# Substitutions in a Minibinder Against Immunity Protein Imm1

The target was immunity protein Imm1 from Streptosporangiaceae.

Target sequence: MSYDLYFARREPGQSWDEALDRTEPLPPDPVAWDNVVAQAKELLGEGDIRIVAYPPNWEMDHETTGISVNHWEGGWEMSAPYWTHGEEARRVVGLLYEVAALVERVSGFEGYDPQLGRPVAEVTDPGRAVAMFDAVADRFGRRGSVGSTM

Starting binder sequence: MKYYYRLKVPPSLYSLMKAFNKKLEKFENFSEEDYEALKKWLEENKEKIKKKYPKISVEELKEHIERKPYPPDN

Predicted complex (target, then binder):
């Protein structure tokens, strides 16, 4: 279970479900991928980033936050696991959205947040996203810890 | 032990990802038994998945259920 962002190029009047749920791959963009990686390293810190390349598919993981960026079959997807809560989750959500904005700028795709039901660019209040991280922490038994207690 | 679960598939399978995450929201314990329940859920929905994504097999999808211990590390 993760906080997921999806990316598409929408036509006027096209719903997000129609744009995201494709039957055919899109052309891969290795130049956009390289630019996203380079700029994400500046933002997140190079030493914590792991890359898996199996062209035309690529995956980037930021080990300390668990934020991932995937470029698969010409599409883009991002996620973050619900590892944190409170102020730490606020920072993770903030980073997730900064990387999403980077993906939008470099790829030309629009980001969508299905948890909030709106485009990434329209999200002005991270509080609902942080509340979801808090709710998962409660389900695992502790708000003050990253795991279940004894 | 509790596990973090994710279905690791291309983003073009958006409806499947959404349904899988909605199924995950109903689990309380995220246990080893939930891994088998998730595989069973994929099997129960085999016809819907095949209709929407004819190139995808449920057996292949079961191999793409990523699981990690939660919390992630000591």

Every structure and effect reported here came from computational prediction, not from measurement.

## 1. Phe27 to Asn

The binder's loop residue Phe27, which made a backbone hydrogen bond to target Arg139, became Asn. In predicted binding, the variant was severely impaired, and the starting sequence remained the working design. No reliable complex emerged. Since Asn offers the same backbone, the aromatic ring may have mattered for shaping the loop.

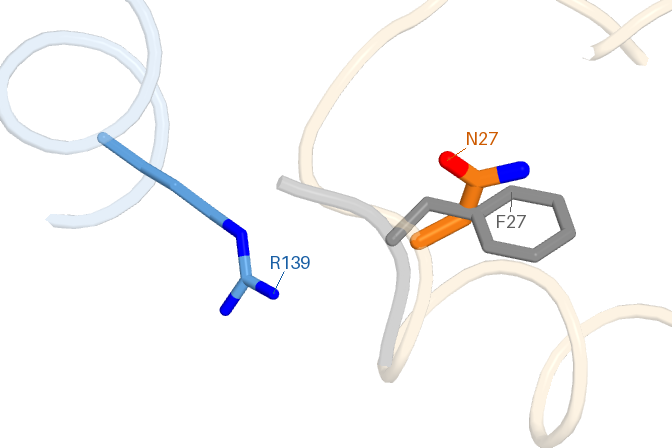
Phe27 to Asn beside target Arg139, with the old side chain gray, the new one orange and the target blue. Dashes in these pictures mark polar contacts in a single prediction; the text goes by what most predictions agree on, which may be fewer bonds.

## 2. Phe27 to Gln, Tyr70 to Leu

Binder Phe27 became Gln, while Leu replaced Tyr70, a loop residue that hydrogen-bonded to the target's Tyr82 backbone and lay against its Trp83 and Phe140. With both substitutions, contact was expected to weaken, and neither was kept. The binder's placement became uncertain, and losing either ring could have been responsible.

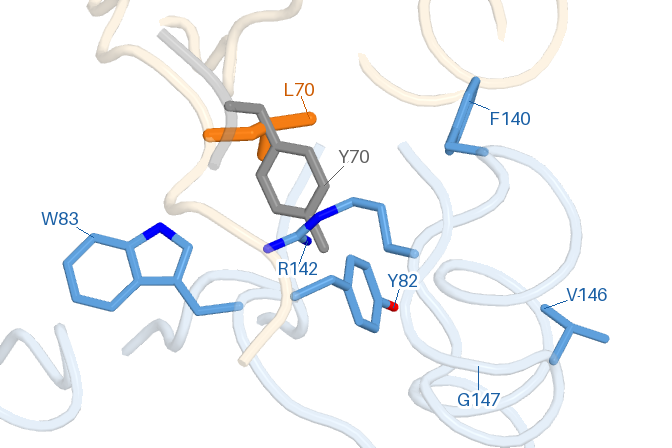
Tyr70 to Leu near target residues including Tyr82, Trp83 and Phe140.

## 3. Pro11 to Ile, Glu25 to Ile

Ile replaced both binder Pro11, nestled against target Trp72, Gly75, Trp76 and Glu77, and binder Glu25, whose backbone bonded to target Arg139. The pair was predicted to fall far short of the working design and was dropped. No dependable arrangement was found. Proline's rigidity may have fitted its loop to the target, though the step isolated neither substitution.

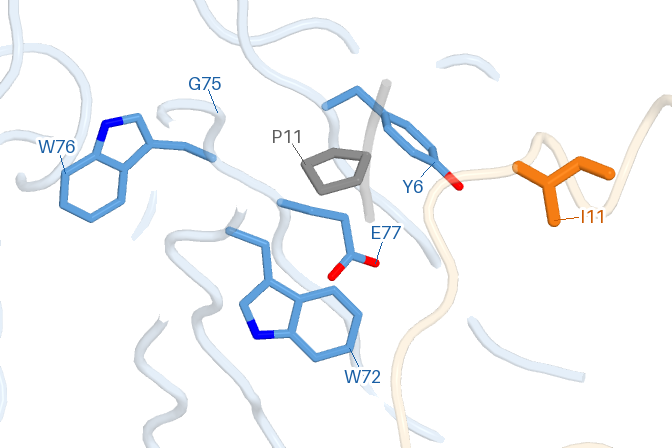
Pro11 to Ile, overlaid on the earlier pose, with target Tyr6, Trp72, Gly75, Trp76 and Glu77.

## 4. Ser15 to Phe, Phe27 to Arg

Ser15, in the binder's first helix and hydrogen-bonded to target Asp21, became Phe, and binder Phe27 became Arg. Modelled association was disfavored relative to the working design, which stayed. The complex was poorly defined. A positive charge near target Arg139 may have been unwelcome, but the bulk at position 15 could also have contributed.

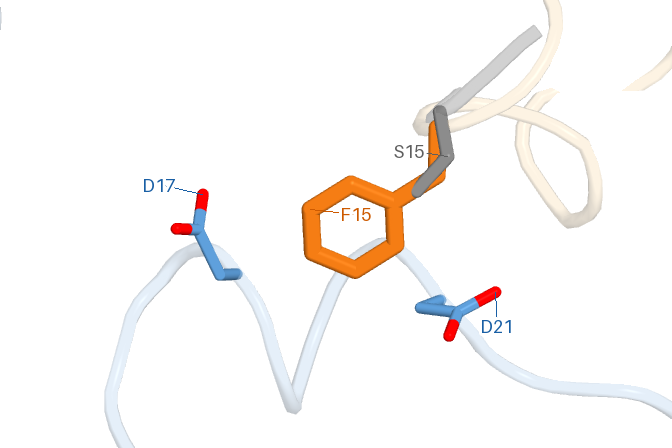
Ser15 to Phe beside target Asp17 and Asp21.

## 5. Met17 to Val, Phe30 to Tyr

Val replaced the binder's helical Met17, which touched target Tyr6, and Tyr replaced loop residue Phe30, which touched target Met1, Arg139 and Phe140. Predicted binding was essentially unchanged, and the pair was not adopted. Val17 only grazed Tyr6, Tyr30 retained just Phe140, and some contacts elsewhere lapsed, suggesting that the interface tolerated a little thinning.

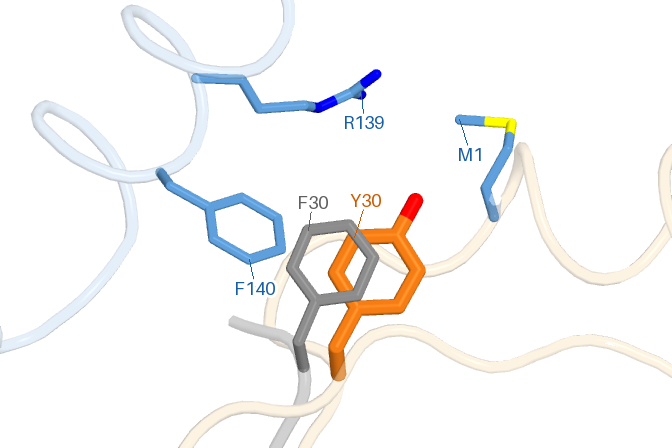
Phe30 to Tyr with target Met1, Arg139 and Phe140.

## 6. Ser15 to Leu, Lys68 to Val

Binder Ser15, the partner of target Asp21, became Leu, and loop residue Lys68, without a lasting target contact, became Val. With these substitutions, contact was expected to strengthen, and both entered the working design.

Leu15 kept the backbone bond to Asp21 and rested against target Asp17 and Asp21, while Val68 found no steady partner. Binder Tyr14 gained a backbone bond to Asp21, although binder Arg6 lost its salt bridge to target Glu77. Broader packing may have outweighed the lost serine hydroxyl, but neither substitution was tested alone.

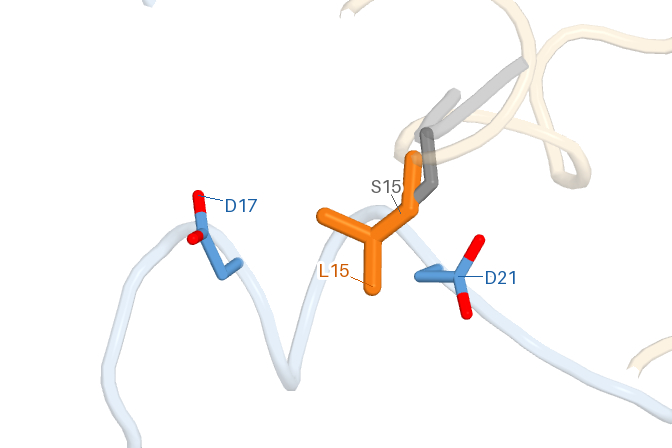
Ser15 to Leu beside target Asp17 and Asp21.

## 7. Met17 to Lys, Tyr70 to Asn

Binder Met17, now only brushing target Tyr6, became Lys, and binder Tyr70, lying against target Tyr82, Trp83 and Phe140, became Asn. The pair was predicted to outperform the working design and was carried forward.

Lys17 packed against Tyr6 and formed a salt bridge with target Glu77, a plausible use of its long hydrocarbon stem and charged tip. Asn70 scarcely reached Trp83, where binder Pro71 took over from Pro72. The credit could not be divided between the substitutions.

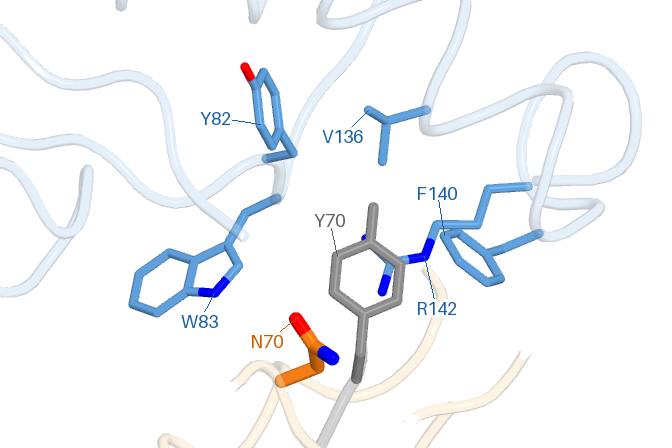
Tyr70 to Asn near target residues including Tyr82, Trp83 and Phe140.

## 8. Lys17 to Arg, Asn70 to Trp

Arg replaced binder Lys17, which spanned target Tyr6 and Glu77, and Trp replaced binder Asn70, at the edge of target Trp83. Computed association was strongly disfavored, so the working design stood. Arg17 preserved both interactions, and Trp70 lay against target Phe140. These contacts did not explain the decline, although added bulk was a possible cause.

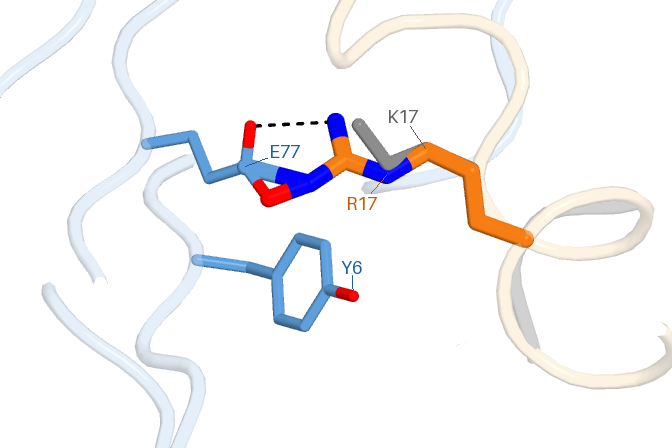
Lys17 to Arg with target Tyr6 and Glu77.

## 9. Glu59 to Asp

The binder's Glu59, in its third helix and without a regular target partner, was shortened to Asp. Predicted binding was about the same, and Glu stayed. Asp likewise made no lasting contact, and conserving the charge probably disturbed little.

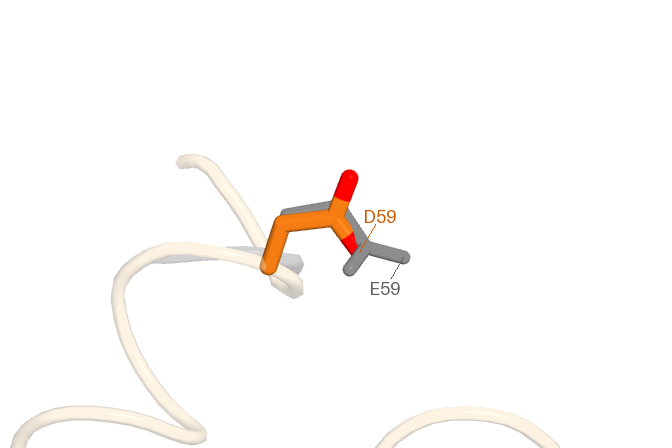
Glu59 to Asp, with no target residue close enough to draw.

## 10. Lys17 to Ile, Glu25 to Gln

Binder Lys17, paired with target Glu77, became Ile, and helical Glu25, whose backbone bonded to target Arg139, became Gln. With both applied, contact was expected to weaken sharply, and they were discarded. The binder could not be placed reliably. Removing the salt bridge was a plausible cause, but Gln25 could not be excluded.

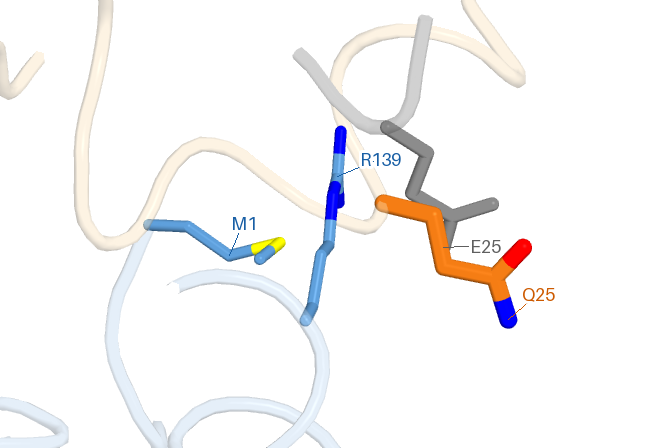
Glu25 to Gln, overlaid on the earlier pose, with target Met1 and Arg139.

## 11. Tyr35 to Lys

Tyr35, in the binder's second helix and lacking persistent target contact, became Lys. This substitution was predicted to surpass the working design and was retained.

Lys35 did not engage the target either. Elsewhere, binder Pro69 and Pro72 gained contacts with target Trp83, and binder Pro11 with target Tyr6, while hydrogen bonds to target Asp4 and Ser79 disappeared. The benefit was presumably indirect, perhaps through the binder's fold or seating.

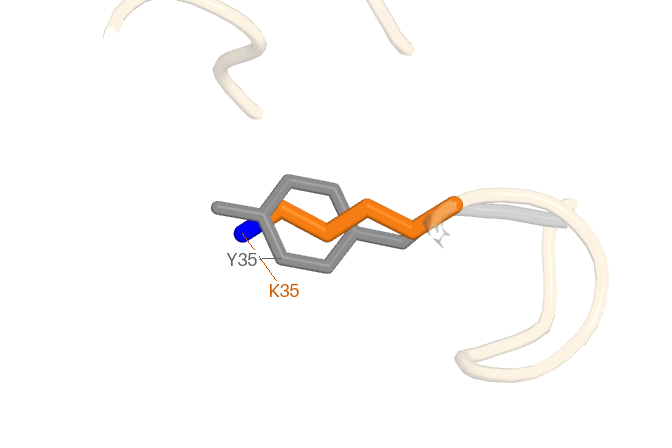
Tyr35 to Lys, with no target residue within drawing range.

## 12. Pro10 to Val

Val replaced binder Pro10, a loop residue resting on target Trp72 and Glu73. Modelled association was heavily disfavored, and Pro stayed. No trustworthy complex resulted. Since Val is similarly small and nonpolar, proline's ring shape and backbone restraint probably mattered.

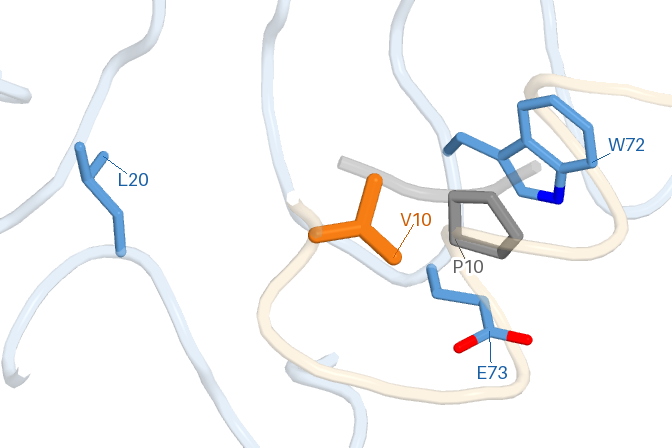
Pro10 to Val, overlaid on the earlier pose, with target Leu20, Trp72 and Glu73.

## 13. Val68 to Ser

Binder Val68, which by now leaned on target Pro81, became Ser. In predicted binding, the variant was greatly impaired, and it was set aside. Its position on the target was unresolved. A small polar side chain probably could not replace valine's nonpolar contact with the proline ring.

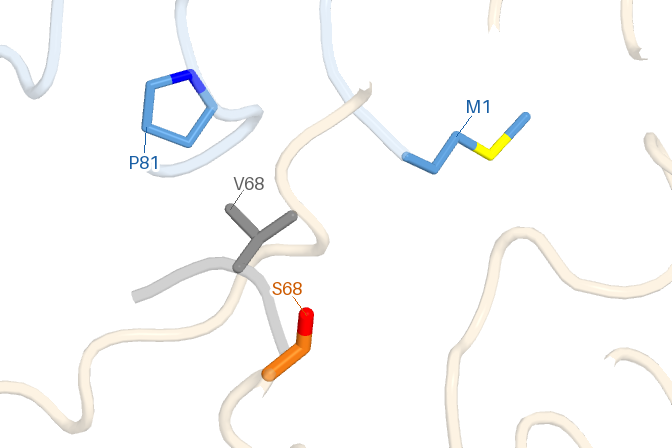
Val68 to Ser, overlaid on the earlier pose, with target Met1 and Pro81.

## 14. Phe27 to Tyr, Asn74 to Asp

Binder Phe27, backbone-bonded to target Arg139, became Tyr, and the binder's unengaged terminal Asn74 became Asp. Contact was expected to persist at about the same strength, and neither was adopted. Tyr27 only skimmed Arg139, and Asp74 remained free. Keeping an aromatic ring may have preserved the loop.

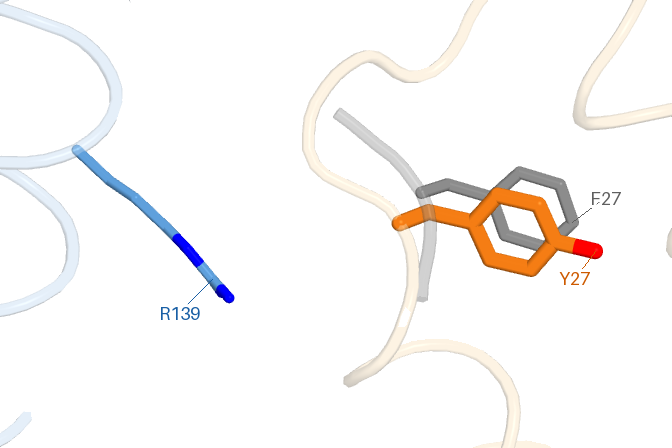
Phe27 to Tyr beside target Arg139.

## 15. His64 to Lys

His64, in the binder's third helix with no stable target contact, became Lys. The variant was predicted roughly to match the working design, which stayed. Lys64 also found no partner, consistent with a position outside the interface.

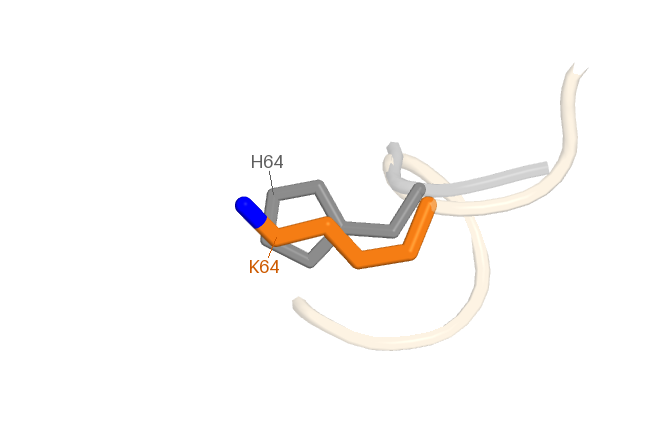
His64 to Lys, with no target residue near enough to show.

## 16. Pro71 to Met

Met replaced binder Pro71, a loop residue lying on target Trp83. Computed association was disfavored, and Pro was kept. Met71 hardly met Trp83, and binder Leu24 lost target Met1, although contacts with target Asp4 and Pro81 were gained. A compact ring probably suited the flat tryptophan better than a flexible chain did.

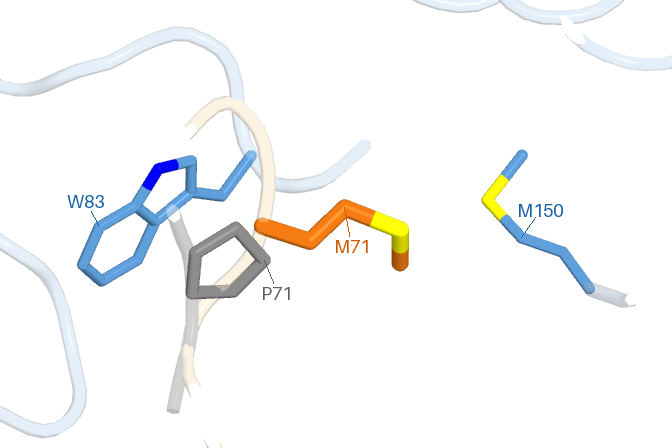
Pro71 to Met with target Trp83 and Met150.

## 17. Phe27 to Tyr

Binder Phe27, with its backbone bond to target Arg139, became Tyr, this time alone. Predicted binding was effectively unchanged, and Phe remained. Tyr27 kept the bond, supporting the inference that either ring served and the hydroxyl added little.

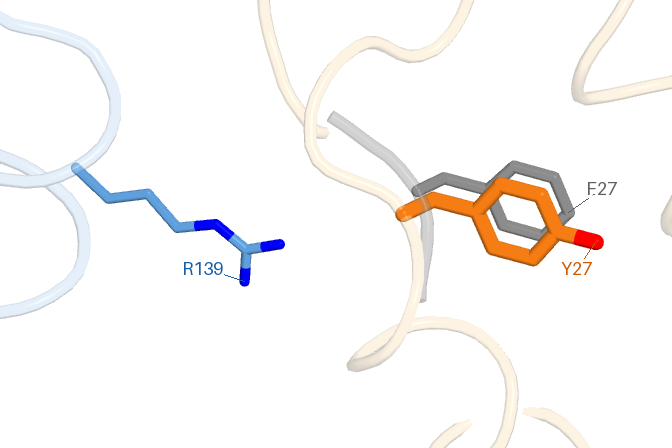
The single Phe27 to Tyr substitution beside target Arg139.

## What the predictions favored

The best design, reached in step 11, combined Ser15 to Leu, Met17 to Lys, Tyr35 to Lys, Lys68 to Val and Tyr70 to Asn. Its predicted binding was far better than that of the start.

Final sequence: MKYYYRLKVPPSLYLLKKAFNKKLEKFENFSEEDKEALKKWLEENKEKIKKKYPKISVEELKEHIERVPNPPDN

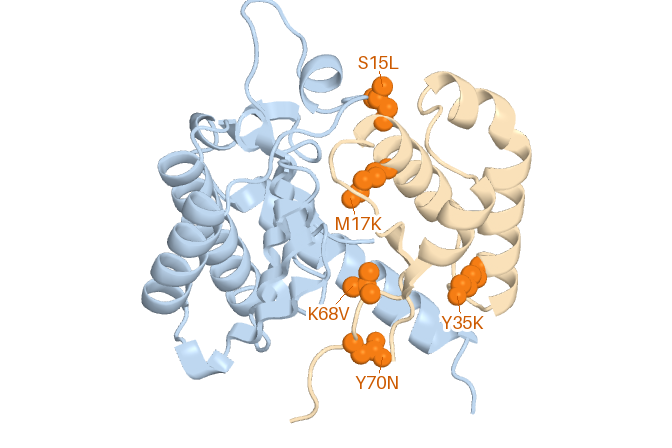
The final complex, with the target pale blue, the binder pale orange and the substituted side chains as orange spheres.

The predictions favored prolines against the target's tryptophans: binder Pro10 and Pro11 at Trp72, and Pro71 and Pro72 at Trp83. They also favored a nonpolar Val68 against target Pro81, Phe or Tyr at binder position 27, and, apparently indirectly, Lys35.

Along the binder's first helix, the preferred arrangement combined packing with positive charge. Tyr14 and Leu15 covered target Asp17 and Asp21, while Lys17 and Lys18 paired with target Glu77 and Asp17, respectively. Leu15, Lys17 and the small Asn70 were supported only by paired substitutions.

The predictions argued against replacing binder Pro10 or Pro71, putting Ser at position 68, removing the ring at position 27, or combining bulky Arg17 and Trp70.